Client: The target is a bacterial HTH gntR-type domain-containing protein: MSYPPLRQQRLADVITERLEAMMLEGSLKPGQRLPPERELAERFGVSRPSLREAIQKLAARGLLTSRQGAAPL

The starting antibody Fv, numbered sequentially along each chain, is: VH: QVQLVQSGAEVKKPGASVKVSCRASGYTFLARPISWVRQAPGQGLEWMGWIGPYKGRTDYSQKLQGRVTMTTDTSTNTVYMELRTLQSDDTAVYYCARWNPYMPLGDDSYSMDVWGQGTTVTVSS VL: DVVMTQSPLSLPVTLGQPASISCRSSQSPGDEFGKSFLNWFQQGPGQSPRRLIYKVSNRASGVPDRFSGSGSGTDFTLKISRVEAEDVGVYYCMQENLLSATFGGGTKVEIK

Modelled complex:
Amino acid sequence: MSYPPLRQQRLADVITERLEAMMLEGSLKPGQRLPPERELAERFGVSRPSLREAIQKLAARGLLTSRQGAAPL
Amino acid sequence: QVQLVQSGAEVKKPGASVKVSCRASGYTFLARPISWVRQAPGQGLEWMGWIGPYKGRTDYSQKLQGRVTMTTDTSTNTVYMELRTLQSDDTAVYYCARWNPYMPLGDDSYSMDVWGQGTTVTVSS
Amino acid sequence: DVVMTQSPLSLPVTLGQPASISCRSSQSPGDEFGKSFLNWFQQGPGQSPRRLIYKVSNRASGVPDRFSGSGSGTDFTLKISRVEAEDVGVYYCMQENLLSATFGGGTKVEIK
Repeated sequence: MSYPPLRQQRLADVITERLEAMMLEGSLKPGQRLPPERELAERFGVSRPSLREAIQKLAARGLLTSRQGAAPL
Repeated sequence: QVQLVQSGAEVKKPGASVKVSCRASGYTFLARPISWVRQAPGQGLEWMGWIGPYKGRTDYSQKLQGRVTMTTDTSTNTVYMELRTLQSDDTAVYYCARWNPYMPLGDDSYSMDVWGQGTTVTVSS
Repeated sequence: DVVMTQSPLSLPVTLGQPASISCRSSQSPGDEFGKSFLNWFQQGPGQSPRRLIYKVSNRASGVPDRFSGSGSGTDFTLKISRVEAEDVGVYYCMQENLLSATFGGGTKVEIK
């Protein structure tokens, strides 16, 4: 069963905000690698497309570098 | 030490509104959502919704959608829960709790690991 | 919406004896995009709730090892191996995901 695009966008936005909040807190440090996409999606309890959208939004803003790391804070 | 301190008891008439505050200390306020939970006398816990102080994102229980508004004041590390159009069955103790069900990169979940002391709201004519 | 059903609603126990509380989620395996986590809380008389168990089986900091959680799918259990006087109160399960949470109806544990 597929979910409506609006729910996927909401989940992606929440994930984005949670990752940004972790950067503010310092629990996600500059250069720290994120877990692989499948593992991270399982840890958030969300679909991989929702997670991928969040990662792409953060990367587009320069908050994550290519592939596996967080941008420097 | 992490603390959530709530505003004092309130008595309201039907049709009025109530606004309960929850002031956070001892952790990075912007980093963690706050959830609100209420408990009518002799009843169980009822989840009301959450607010993320970083961007002010909210999500409310379907039952309360349209009557509840949650806001923050980041200058005082305080969240507010306002419930409008009060009825007698809104009489309850209202709790705030730190809520973050997922910590994918660090320690385990902090979901409702710290609770406020509760605020009694009585709705009577 | 998710409905969480606890049983029993009231559980009188003798001090030193075990107690077992059941929690069942109405959520079927049709939610392929999200995981839900199951937590347990204890609320003593006149007190705020306190977290006992998170993610089904992990004890929160400071929780005695006489408390244990288990379960999978839609069926979950909280066990107290030997009930002590301070264990009286109401126990709640809570299922949560990234967007929302739902409490069970509660189980009152009391010493008989």

Consultant: Every structure and outcome here is computed, and none has been confirmed by experiment.

Client: The first design pairs H:Tyr102Gly with L:Phe33Asp (H: and L: mark the antibody's chains; unprefixed residues are the target's). In CDR-H3, H:Tyr102 rests on Phe44; in CDR-L1, L:Phe33 only grazes Tyr3, Arg7, Gly45 and Val46. Could this boost binding?

Consultant: Yes, binding is predicted to improve, and this becomes the template. L:Asp33 hydrogen-bonds to Ser47 and Ser50. H:Gly102 makes little contact, but neighbouring H:Met103 gains a backbone hydrogen bond with Arg43. The carboxylate probably suits the serines, while glycine may let the loop settle.

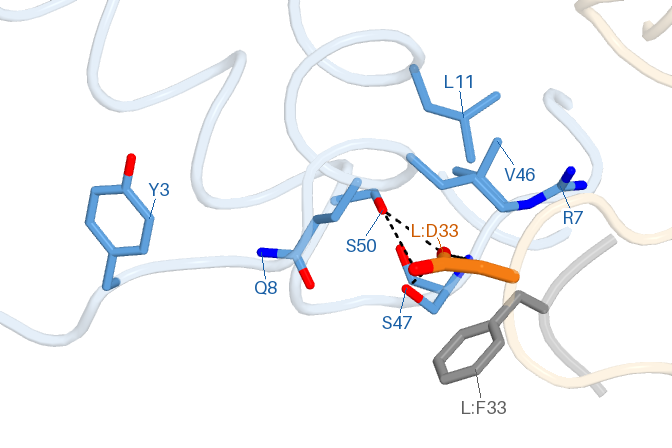
L:Phe33Asp near Ser47 and Ser50, with the old side chain gray, the new one orange and target residues blue. These views use one predicted model apiece and draw its polar contacts as dashes; the text goes by what most predictions agree on, which may be fewer bonds.

Client: Next come H:Lys55Glu and L:Asp33Tyr. In CDR-H2, H:Lys55 lies against Glu17, near Arg61; L:Asp33 holds the two serines. Is this predicted to improve on the template?

Consultant: No, it is a large step backward, with no reliable binding pose. Glutamate might be repelled by Glu17, and tyrosine may be too bulky beside the serines.

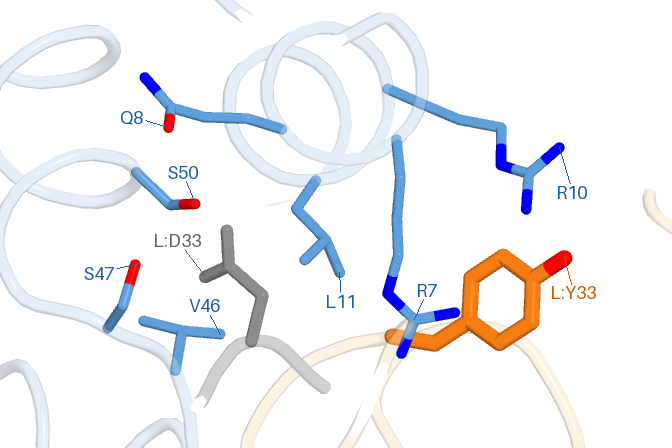
L:Asp33Tyr laid onto the earlier pose, near Arg7, Ser47 and Ser50.

Client: H:Met103 bonds to the Arg43 backbone, and H:Pro104 sits on Met22 and Phe44. If built, would H:Met103Ile with H:Pro104Thr beat the template?

Consultant: Probably not; it is expected to fall short. H:Ile103 meets Arg18 and Phe44 but lacks the backbone bond, and H:Thr104 only brushes Arg43 and Phe44. Proline's rigid, nonpolar ring likely fits this patch better.

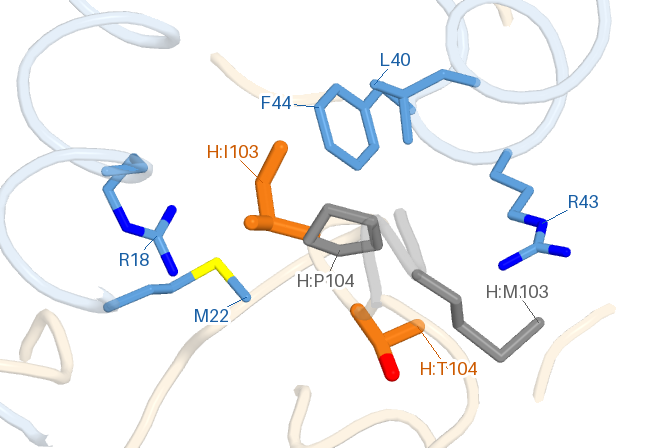
H:Pro104Thr and H:Met103Ile beside Arg18, Met22, Arg43 and Phe44.

Client: H:Arg57 forms a salt bridge with Glu17, and H:Leu105 touches Met22, Leu28 and Pro35. Could H:Arg57Phe plus H:Leu105Tyr strengthen binding?

Consultant: No, predicted binding drops sharply. H:Phe57 lies against Asp13 and Glu17, whose charges it cannot balance. H:Tyr105 bonds to the Arg33 backbone but leaves Leu28, and the H:Tyr54 bond to Glu20 also goes. The lost salt bridge is a plausible cost.

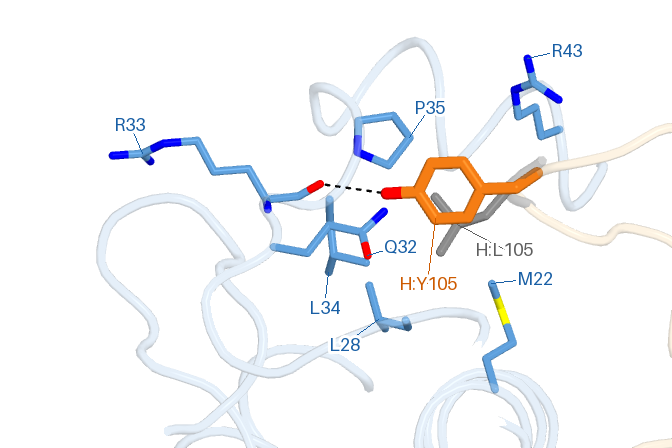
H:Leu105Tyr among Met22, Leu28, Arg33 and Pro35.

Client: L:Lys35 shares a backbone hydrogen bond with Gly45, and L:Phe37 covers Phe44 and Gly45. Are L:Lys35Asn and L:Phe37His a predicted improvement?

Consultant: No, they are a major setback, and no convincing pose emerges. Histidine is more polar than phenylalanine and may cover Phe44 poorly, though the asparagine could also contribute.

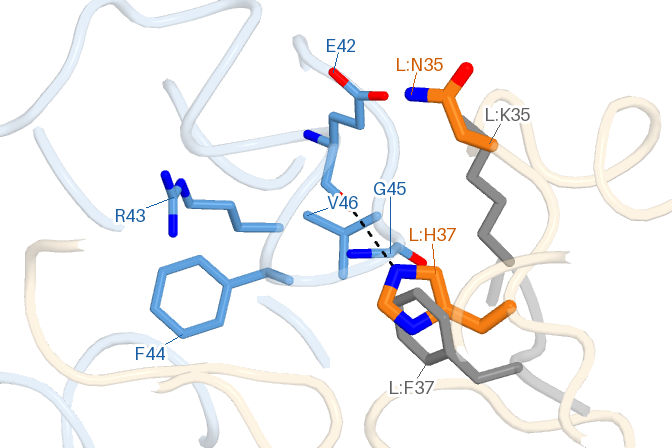
L:Phe37His and L:Lys35Asn near Phe44 and Gly45.

Client: Would H:Met103Gln with L:Phe37Tyr beat the template? The original residues contact the Arg43 backbone and the Phe44–Gly45 patch, respectively.

Consultant: Probably not; it is predicted to fall far short. The pose shifts, neither new residue holds a stable contact, and CDR-H2 loses contacts with Val14, Glu17 and Glu20. Added polarity may be unwelcome around Phe44.

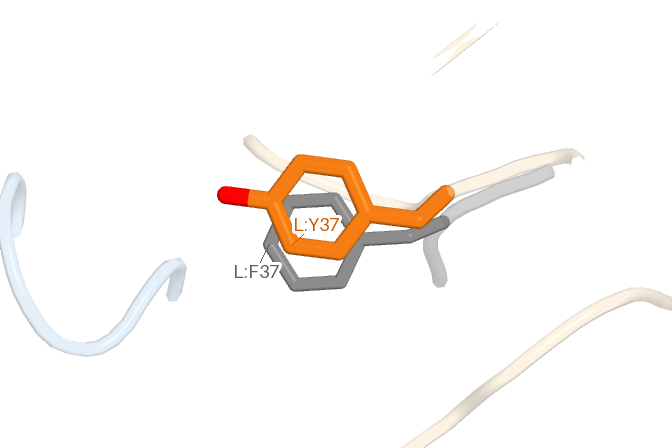
L:Phe37Tyr with the old binder laid onto the new pose, and no target residue close enough to draw.

Client: H:Tyr54 spans Glu17, Glu20, Ala21 and Leu24, hydrogen-bonding to Glu20, while L:Asp33 engages the serines. Could H:Tyr54Trp and L:Asp33Arg boost binding?

Consultant: No, modelled binding is much weaker. H:Trp54 keeps only Leu24, and L:Arg33 ends up against Arg7. Losing the hydrogen bonds and bringing two positive charges together probably both hurt.

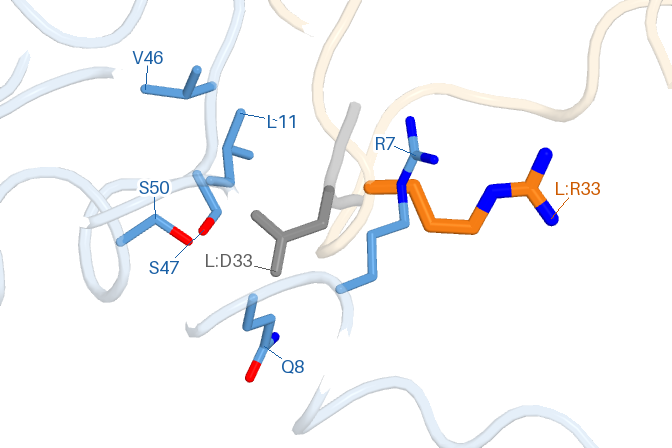
L:Asp33Arg near Arg7, Ser47 and Ser50.

Client: H:Asn100 and the backbone of H:Pro101 both hydrogen-bond to Arg18. Is H:Asn100Gly with H:Pro101Ser predicted to be better?

Consultant: No, it is far worse, without a dependable pose. Adding glycine while removing proline may leave CDR-H3 too flexible to hold Arg18.

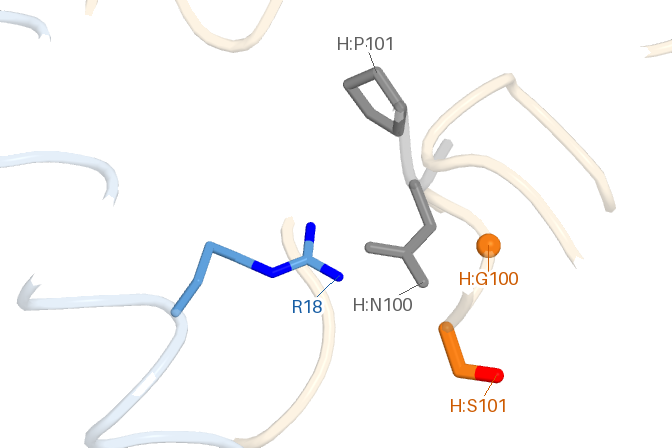
H:Asn100Gly and H:Pro101Ser beside Arg18.

Client: L:Gly34 lightly touches Arg7, Leu11 and Gly45, and L:Lys35 bonds to the Gly45 backbone. Would L:Gly34Asp with L:Lys35Glu beat the template?

Consultant: Most likely, yes; predicted binding improves, making this the new template. L:Asp34 forms a salt bridge with Arg7 and contacts Leu11 and Val46. L:Glu35 retains the Gly45 bond, which needs only its backbone. A more acidic loop probably complements Arg7, even though L:Asp33 loses a bond to Ser47 and H:Met103 its bond to Arg43.

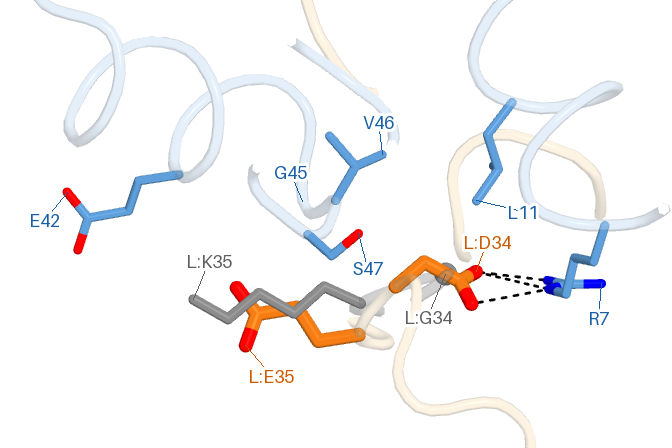
L:Gly34Asp and L:Lys35Glu near Arg7, Leu11, Gly45 and Val46.

Client: H:Tyr54 still lies along the helix at Glu20, and the H:Gly102 backbone now bonds to Arg18. Could H:Tyr54Lys plus H:Gly102Glu raise affinity?

Consultant: No, the prediction is much poorer, with no trustworthy pose. The charges look complementary, but lysine lacks tyrosine's broad face, and glutamate may crowd the loop.

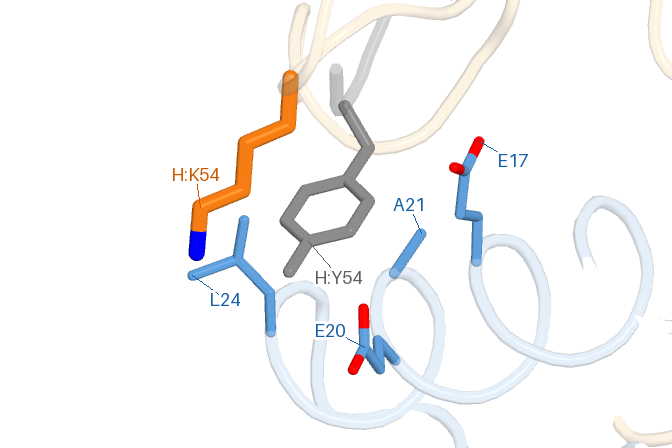
H:Tyr54Lys near Glu17, Glu20, Ala21 and Leu24.

Client: In CDR-H1, H:Ala31 touches Ala21 and Met22, and its backbone bonds to Arg18 and Glu25. H:Tyr54 bonds to Glu20. Are H:Ala31Pro and H:Tyr54Phe a predicted improvement?

Consultant: No, they are a big step backward, and the pose is uncertain. Proline has no backbone NH to donate and phenylalanine has no hydroxyl, so each may remove a hydrogen bond.

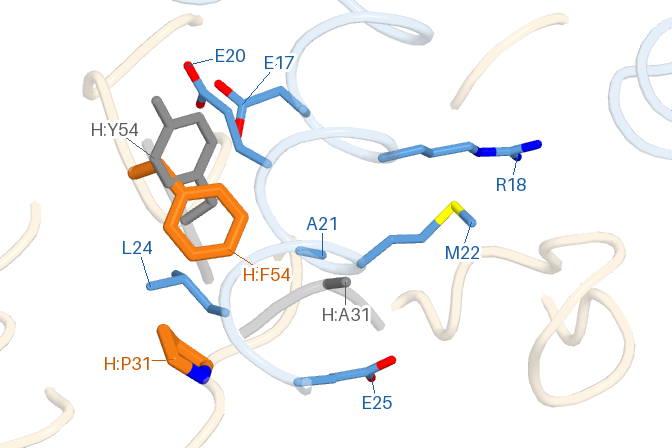
H:Tyr54Phe and H:Ala31Pro near Arg18, Glu20, Ala21 and Glu25.

Client: H:Thr28 hydrogen-bonds to Glu25, and L:Glu35 to the Gly45 backbone. Would H:Thr28Trp with L:Glu35Asp outdo the template?

Consultant: Probably not; it is expected to bind less well. Both new residues still touch those partners, but neither keeps its hydrogen bond, and H:Leu30 lets go of Glu25. Both loops may sit slightly differently.

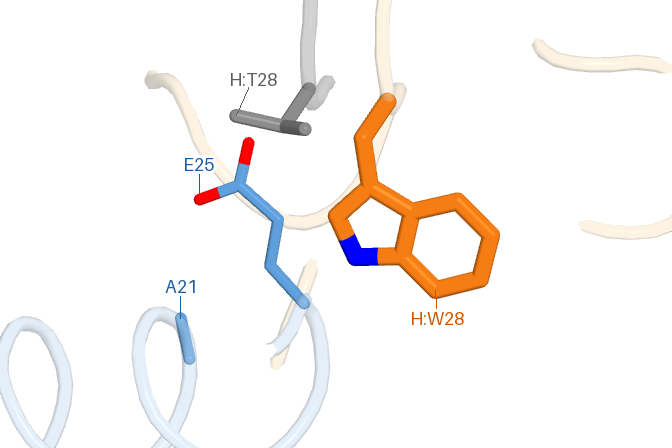
H:Thr28Trp beside Ala21 and Glu25.

Client: H:Leu105 rests on Met22 and Pro35, while L:Asp34 pairs with Arg7 and touches Leu11 and Val46. Could H:Leu105Tyr and L:Asp34Thr boost binding?

Consultant: No, they likely reduce it in the model. H:Tyr105 only skims Ser27, Gln32 and Arg43. L:Thr34 keeps Leu11 and hydrogen-bonds to Arg7, but loses Val46. A neutral partner probably suits Arg7 less well, and tyrosine seems a poor fit for leucine's niche.

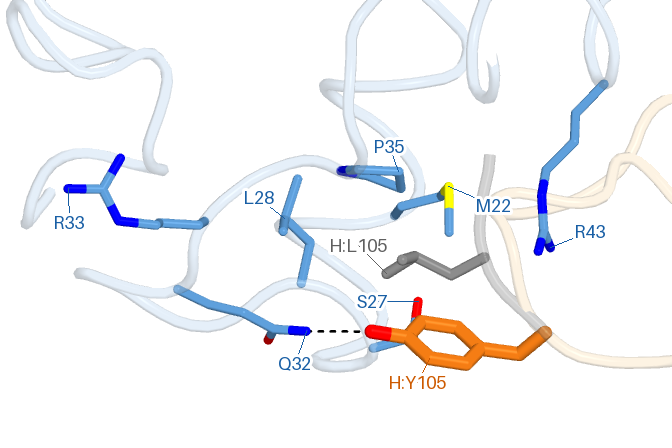
H:Leu105Tyr near Met22, Ser27, Gln32, Pro35 and Arg43.

Client: Is H:Gly102Asn with H:Leu105Met predicted to improve things? The glycine's backbone holds Arg18, and the leucine meets Met22 and Pro35.

Consultant: No, it is a steep decline. H:Asn102 touches Phe44 in place of bonding to Arg18, and H:Met105 keeps only Pro35. A side chain at H:102 may push the loop out of position.

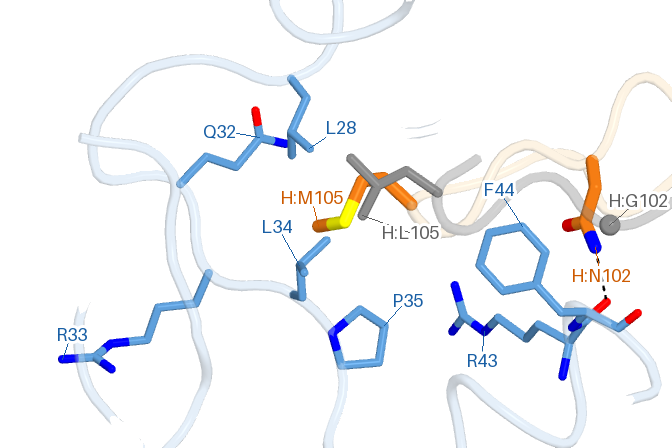
H:Leu105Met and H:Gly102Asn near Pro35, Arg43 and Phe44.

Client: Neither H:Gly52 nor H:Asn100 has a lasting target contact in the current template. Would H:Gly52Phe with H:Asn100Ser beat it?

Consultant: Most likely, yes; it is predicted to bind better and is carried forward. H:Phe52 lies across Glu17, Arg18 and Ala21, while H:Ser100 and the H:Pro101 backbone bond to Arg18. CDR-H1 gives up hydrogen bonds to Glu25. The ring probably fills empty space against the helix, though its contribution cannot be separated from the serine's.

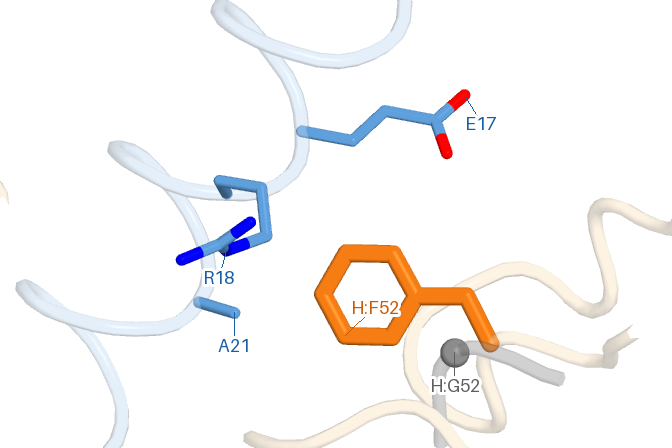
H:Gly52Phe against Glu17, Arg18 and Ala21.

Client: Which design is best overall?

Consultant: That last one, with a confidently modelled interface and far better predicted binding than the start. It carries H:Gly52Phe, H:Asn100Ser, H:Tyr102Gly, L:Phe33Asp, L:Gly34Asp and L:Lys35Glu: VH: QVQLVQSGAEVKKPGASVKVSCRASGYTFLARPISWVRQAPGQGLEWMGWIFPYKGRTDYSQKLQGRVTMTTDTSTNTVYMELRTLQSDDTAVYYCARWSPGMPLGDDSYSMDVWGQGTTVTVSS VL: DVVMTQSPLSLPVTLGQPASISCRSSQSPGDEDDESFLNWFQQGPGQSPRRLIYKVSNRASGVPDRFSGSGSGTDFTLKISRVEAEDVGVYYCMQENLLSATFGGGTKVEIK

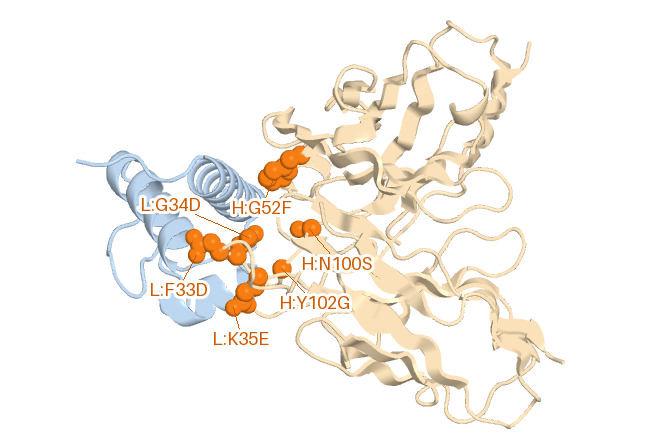
The final complex, target pale blue and binder pale orange, with side chains that differ from the start as orange spheres.

Client: What does this target want from a binder?

Consultant: The predictions favor matched charges around nonpolar patches. L:Asp34 pairs with Arg7, H:Asp59 with Arg10, H:Arg57 with Glu17, H:Lys55 with Glu20 and H:Arg32 with Glu25. Aromatic H:Phe52 and H:Tyr54 cover the helix around Ala21, with the tyrosine bonding to Glu20. H:Pro104, H:Leu105, L:Phe37 and L:Leu98 provide nonpolar cover for Met22, Phe44 and Leu11.

They also favor a compact CDR-H3, with H:Ser100 and H:Pro101 holding Arg18 and glycine at H:102, and an acidic CDR-L1 that keeps its backbone bond to Gly45. L:Asp33 belongs to that loop, although its serine bonds do not persist in the final model.

They argue against positive charge beside Arg7, more polar replacements at L:37 or H:104, and giving up H:Tyr54, H:Gly102 or H:Leu105. Since every substitution came with a partner, these single-position preferences remain inferences.